The starting design was a 113-residue nanobody modelled against a NUDIX domain-containing protein. All structures and binding outcomes described here were predicted by computation, and none was measured.

Target sequence: MNTRVQTRVSAYAVAVEDGQLLLARLSDASPVFTPGLWHLPGGGIDPGEQPVEALARELREETGLELVAARLLDARTYAVQRHGIDWNLTALFYAVDLKAGAPVVVETDGSTDAAVWIPLADLDDSLLSPAAADALRLLAPSP

Starting nanobody: EVQLVESGGGVVQPGGSLRLSCVASRIIPRIDTAAWYRQTPGNQRDWLATISKSGTRIYADSVKGRFTVSRDNAKNTVYLQMNSLRPEDTALYYCRDDKNQYWGQGTLVTVSS

Residues are numbered sequentially along each chain, without an antibody numbering scheme. The nanobody engaged the target with both its framework and its complementarity-determining regions (CDRs). Framework Trp47 lay against target Arg25, Trp38 and Ala114, and Tyr37 hydrogen-bonded to Arg25. In CDR3, Asp98 formed a salt bridge with target Arg25, Arg96 paired with target Asp28 despite the nearby positive charge of Arg25, and Gln101 hydrogen-bonded to the backbone of target Pro35.

In CDR2, Ile58 covered a hydrophobic patch of target Trp38, Val116, Ile118 and Leu127. Nearby, binder Ser52, Lys53, Ser54 and Thr56, with Thr33 of CDR1, made hydrogen bonds along the target stretch containing Asp122, Asp124 and Ser126.

## Candidate 1

The CDR3 change p.Asp98Leu was strongly disfavored by the calculation relative to the starting design. Aspartate had paired with target Arg25 and rested against Gly36, whereas the leucine variant could not be placed reliably. Leucine is similar in size but uncharged, so loss of the salt bridge was a likely cause.

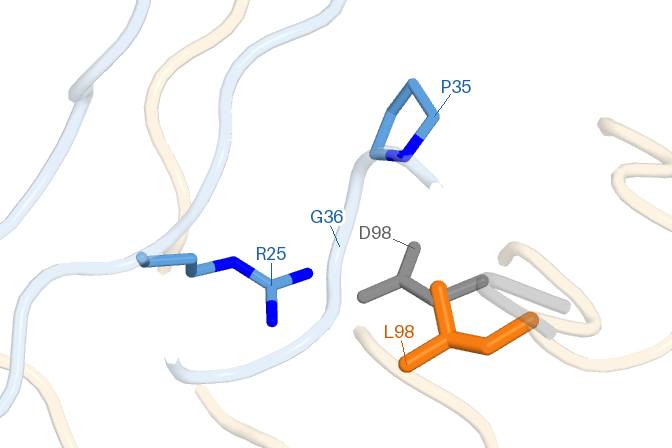
Binder p.Asp98Leu, with the old side chain in gray, the new one in orange and target Arg25, Pro35 and Gly36 in blue. Each close-up shows one of several predicted models, with close polar atoms joined by dashes; only those that persist from model to model count as bonds in the text.

## Candidate 2

With p.Gln101Glu in CDR3, predicted affinity was essentially unchanged, and the starting design remained the current lead. Glutamate still touched target Pro35 but lost the backbone hydrogen bond, and it gained a salt bridge with target Arg82 while approaching the negative Asp28. Elsewhere, binder Tyr37 and Thr50 gained hydrogen bonds as Thr33 and Ser52 lost theirs. These effects may have cancelled.

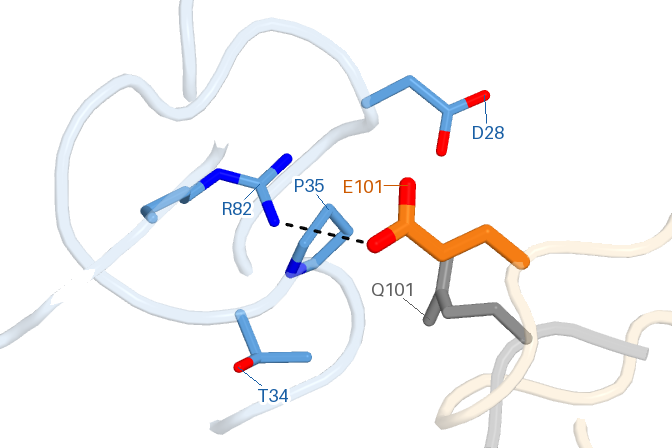
Binder p.Gln101Glu beside target Asp28, Pro35 and Arg82.

## Candidate 3

The modelled interface deteriorated with p.Ser54Tyr in CDR2. Serine's hydrogen bond to target Asp124 gave way to ring packing against Asp124 and Ser126. Although binder Thr56 gained a hydrogen bond to Asp124, binder Thr33, Lys53 and Gln101 lost hydrogen bonding, suggesting that the bulky ring shifted the fit.

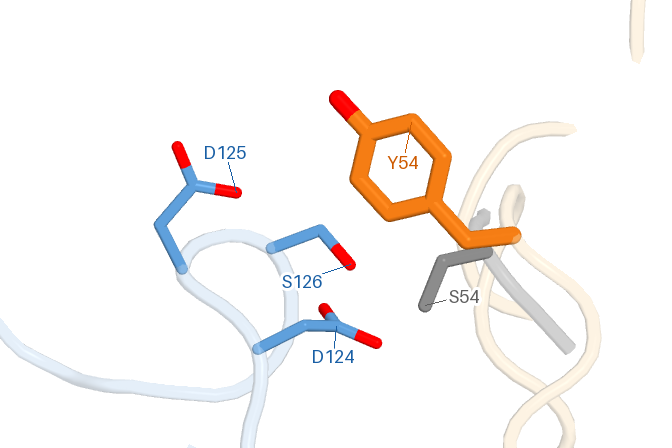
Binder p.Ser54Tyr near target Asp124, Asp125 and Ser126.

## Candidate 4

Predicted affinity decreased with p.Ser52Val, also in CDR2. Serine had hydrogen-bonded to target Asp124 and lain against Leu127, and no dependable binding mode emerged for valine. A branched, nonpolar side chain may have been hard to accommodate there.

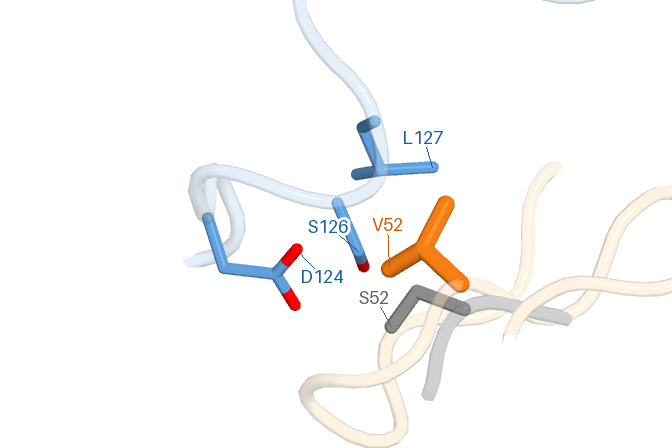
The p.Ser52Val variant laid onto the earlier pose, with target Asp124, Ser126 and Leu127.

## Candidate 5

The paired CDR2 changes p.Thr50Tyr and p.Ser54Lys were favored by the calculation, and this candidate became the current lead. Thr50 had only grazed target Arg25, Trp38 and Leu127, whereas tyrosine packed against Trp38 and Leu127. Lys54 gave up serine's hydrogen bond and only brushed target Asp124.

In the framework, Tyr37 gained packing and a hydrogen bond with target Asp113, and Gln44 met target Thr108. Binder Thr33 and Ser52 lost their hydrogen bonds. Fuller coverage of the hydrophobic patch and a positive charge near an acidic stretch could both have helped, but neither change was tested alone.

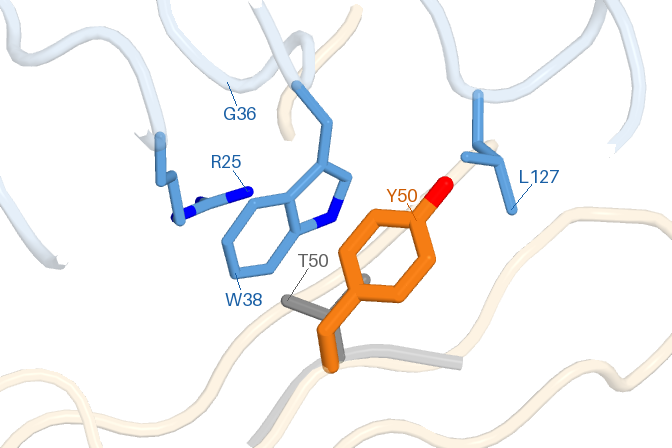
Binder p.Thr50Tyr with target Arg25, Gly36, Trp38 and Leu127.

## Candidate 6

Combining p.Lys54Arg with p.Asp98Ser sharply decreased predicted affinity relative to the new lead. The variant's position on the target was uncertain. Arginine preserved the charge near target Asp124, while serine removed the charge that paired with Arg25, making position 98 the more plausible, though unproven, cause.

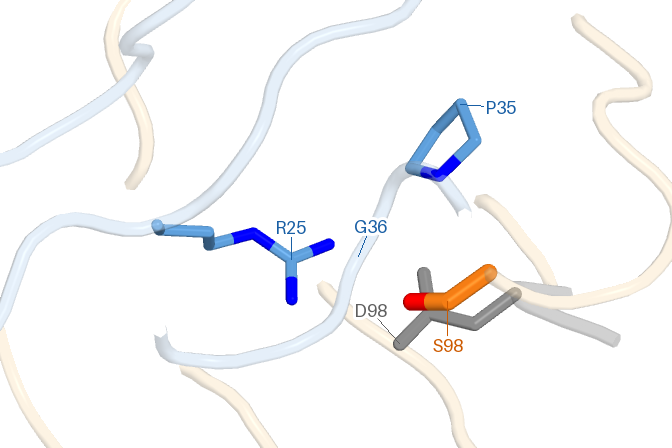
Binder p.Asp98Ser, with the variant superimposed on the earlier pose beside target Arg25, Pro35 and Gly36.

## Candidate 7

After p.Thr56Ser in CDR2, the modelled interface deteriorated markedly. Threonine made only marginal contact with target Asp122 and Leu127 in the current lead, yet removing its methyl group left no convincing complex. Such light contacts did not explain the size of the loss.

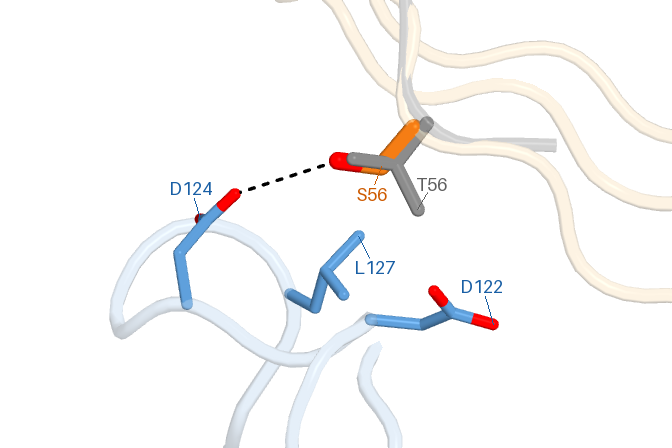
Binder p.Thr56Ser near target Asp122, Asp124 and Leu127.

## Candidate 8

Together, p.Tyr50His and p.Ile58Gln in CDR2 were heavily disfavored by the calculation. Tyr50 had covered target Trp38 and Leu127, and Ile58 had covered Trp38 and Ile118. The variant yielded no reliable arrangement, probably because more polar side chains suited this hydrophobic surface poorly. The separate effects of the changes were unresolved.

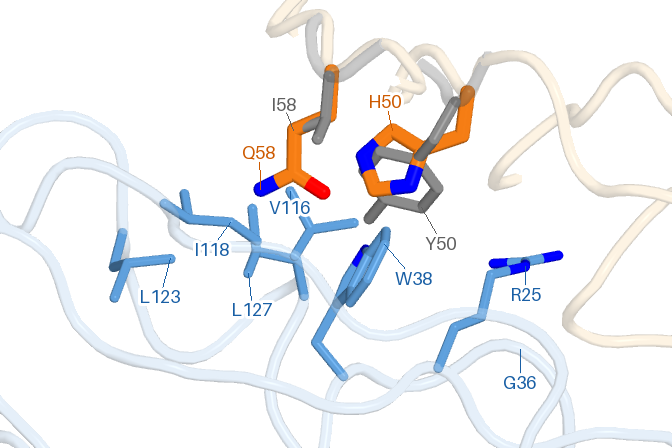
The p.Tyr50His and p.Ile58Gln variant laid onto the earlier pose, with target residues including Trp38, Val116, Ile118 and Leu127.

## Candidate 9

The CDR1 change p.Thr33Asn increased predicted affinity and was carried forward. Threonine no longer had a persistent target contact in the current lead, while asparagine just reached target Ser126. Its longer polar side chain may have suited this gap, although the contact was too slight to establish a reason.

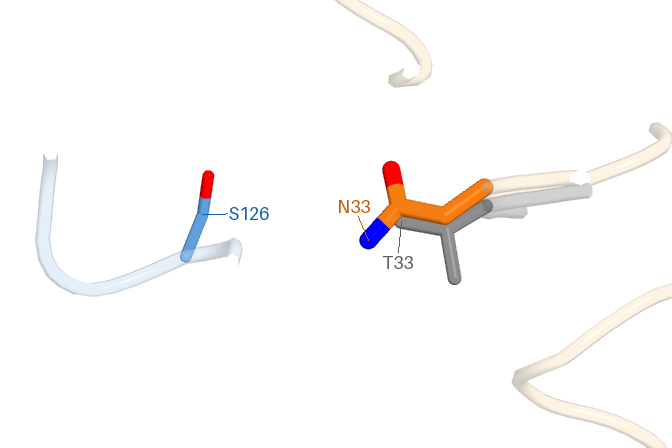
Binder p.Thr33Asn beside target Ser126.

## Candidate 10

Next to it in CDR1, p.Asp32Ser produced a large decrease in predicted affinity. Neither side chain made lasting contact with the target. Binder Arg96 no longer lay close to target Arg25, which would ordinarily relieve repulsion, so the contacts left this outcome unexplained.

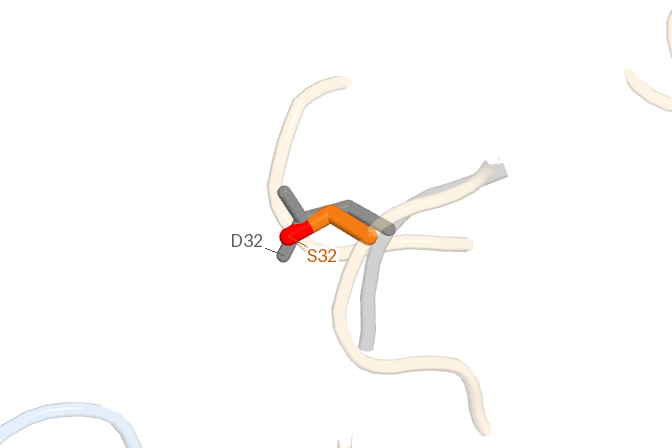
Binder p.Asp32Ser, with no target residue close enough to be drawn.

## Candidate 11

The modelled interface deteriorated severely when p.Arg96Trp and p.Asp98Gln were combined in CDR3. The original residues had formed salt bridges with target Asp28 and Arg25, respectively, and the variant could not be positioned with confidence. Losing those pairings presumably outweighed any relief of repulsion between binder Arg96 and target Arg25.

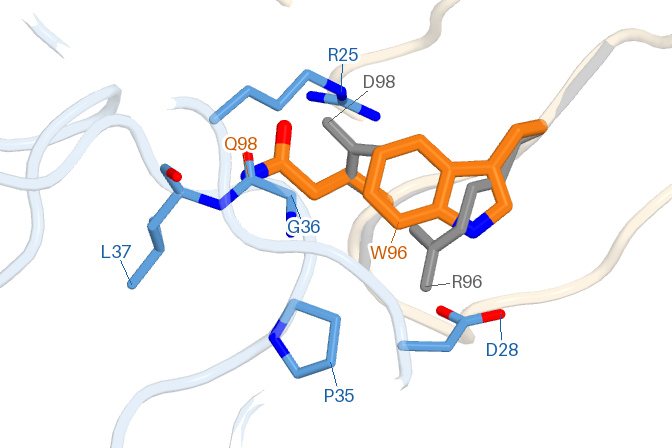
The p.Arg96Trp and p.Asp98Gln variant superimposed on the earlier pose, near target Arg25, Asp28, Pro35 and Gly36.

## Candidate 12

The CDR2 pair p.Lys54Ile and p.Tyr59Glu was strongly disfavored by the calculation. Isoleucine, like lysine, only skimmed target Asp124, and glutamate lost tyrosine's faint contact with target Val116. Both changes made the binder more negative, which may have been costly against an acidic target, but neither could be singled out.

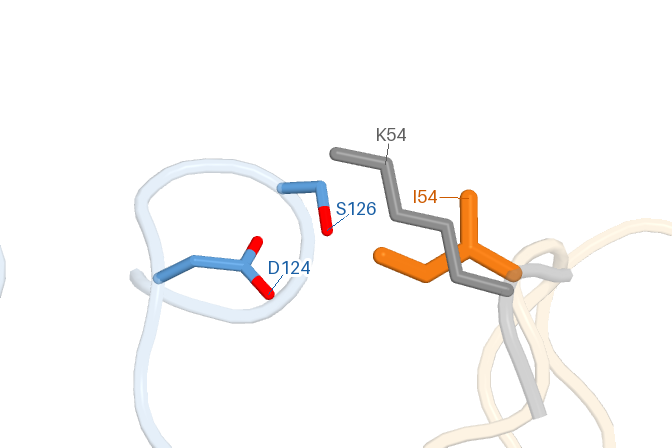
Binder p.Lys54Ile with target Asp124 and Ser126.

## Candidate 13

The calculation was about neutral toward p.Ile28Val in CDR1, and the change was not retained. Neither residue engaged the target consistently, in keeping with a conservative substitution outside the interface.

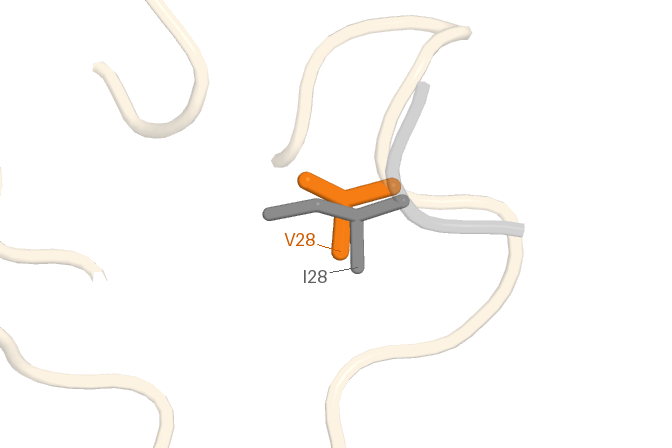
Binder p.Ile28Val, with no target residue near enough to appear.

## Candidate 14

On its own, p.Asp98Gln greatly decreased predicted affinity. The salt bridge to target Arg25 and the packing against Gly36 gave way to a poorly defined complex. Glutamine can hydrogen-bond but carries no charge, so this result, alongside that for leucine, suggested that the negative charge itself mattered.

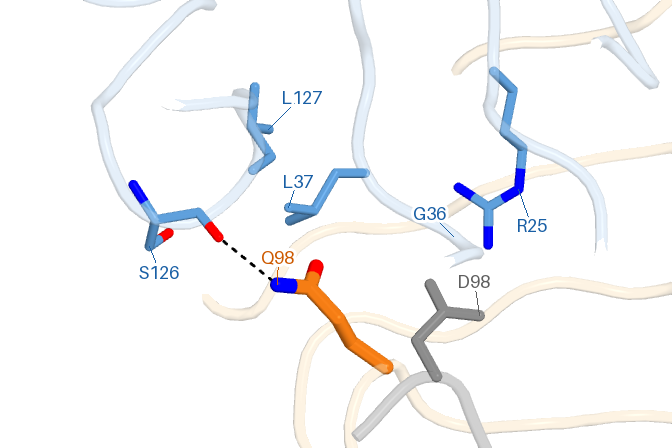
Binder p.Asp98Gln with target residues including Arg25, Gly36 and Leu37.

## Candidate 15

With p.Gln101Gly in CDR3, the modelled interface improved, and the candidate became the current lead. Glutamine had rested against target Pro35, whereas glycine made no sustained contact. Elsewhere, binder Asn33 gained a hydrogen bond to the backbone of target Ser126. Removing the side chain may have let the binder settle differently, in a way that the glutamine-sized glutamate had not.

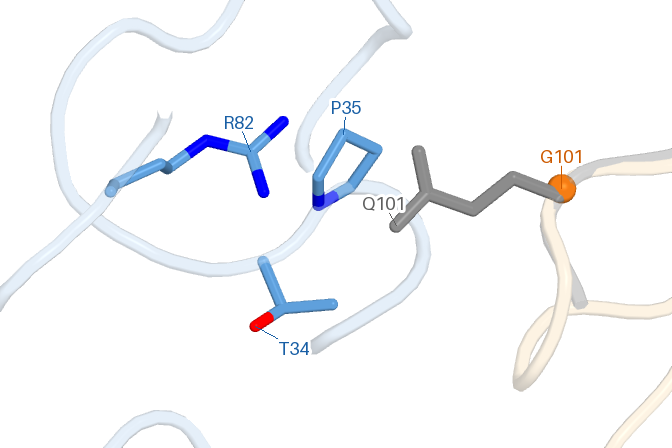
Binder p.Gln101Gly near target Thr34, Pro35 and Arg82.

## Candidate 16

Predicted affinity decreased steeply with p.Lys54Asp in CDR2. Lysine had lightly touched target Asp124, and aspartate instead grazed Ser126. With little packing at stake, repulsion from target Asp124 and its acidic neighbours was a reasonable inference.

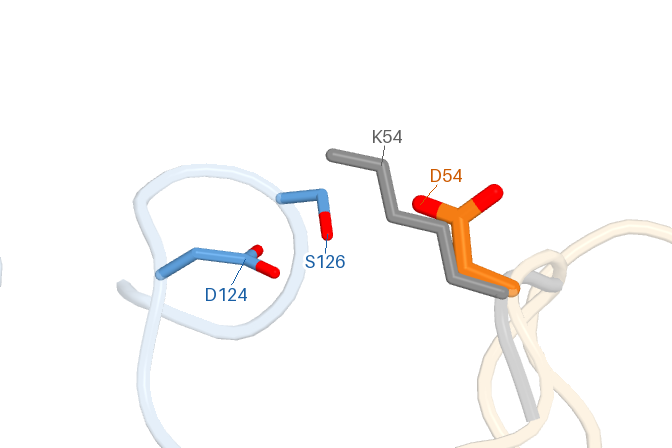
Binder p.Lys54Asp beside target Asp124 and Ser126.

## Candidate 17

The CDR2 change p.Ser52Leu was disfavored by the calculation by a wide margin. Serine had only marginal contact with target Leu127, and the leucine variant found no credible placement. Because serine's hydrogen bond to target Asp124 was already absent, crowding seemed the likelier explanation, consistent with the result for valine.

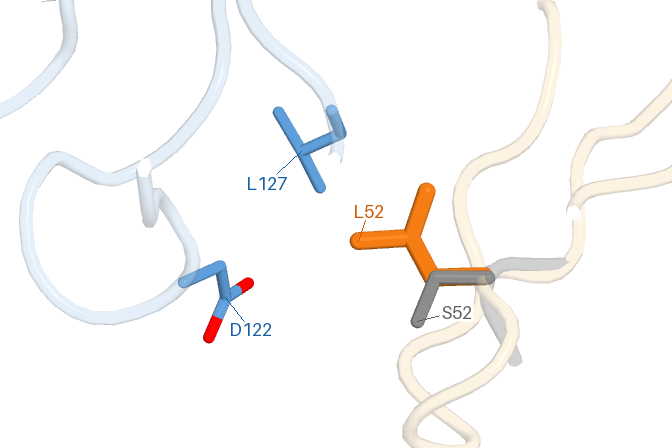
The p.Ser52Leu variant laid onto the earlier pose, with target Asp122 and Leu127.

## Final design and target preferences

Candidate 15 was the best design overall, with predicted affinity far above that of the starting nanobody. It carried p.Thr33Asn, p.Thr50Tyr, p.Ser54Lys and p.Gln101Gly. Its interface was modelled with confidence and also included a hydrogen bond from framework Trp103 to target Asp28.

Final nanobody: EVQLVESGGGVVQPGGSLRLSCVASRIIPRIDNAAWYRQTPGNQRDWLAYISKKGTRIYADSVKGRFTVSRDNAKNTVYLQMNSLRPEDTALYYCRDDKNGYWGQGTLVTVSS

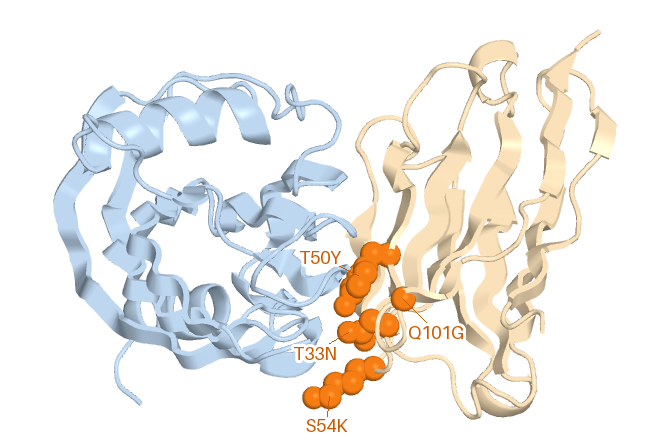
The whole final complex, with the target in pale blue, the binder in pale orange and side chains that differ from the start as orange spheres.

The predictions favored a binder that combined charge pairing with hydrophobic coverage. The clearest preference was for acidic Asp98 opposite target Arg25, accompanied by Arg96 opposite target Asp28. Aromatic or aliphatic side chains at binder positions 47, 50 and 58 covered the patch around target Trp38, while Tyr37 hydrogen-bonded to target Arg25 and Asp113. The roles of Tyr37 and Trp47 rested on modelled contacts alone, since neither was varied.

Around this core, the calculation favored asparagine at binder position 33, a small serine at 52, threonine at 56 and glycine at 101, with lysine preferred to aspartate at 54. It argued against neutralizing position 98, making 50 and 58 more polar together, placing larger nonpolar residues at 52, or putting tyrosine or a negative charge at 54. The predicted losses at Asp32 and Thr56 also cautioned against assuming that a binder residue with little target contact could be freely replaced.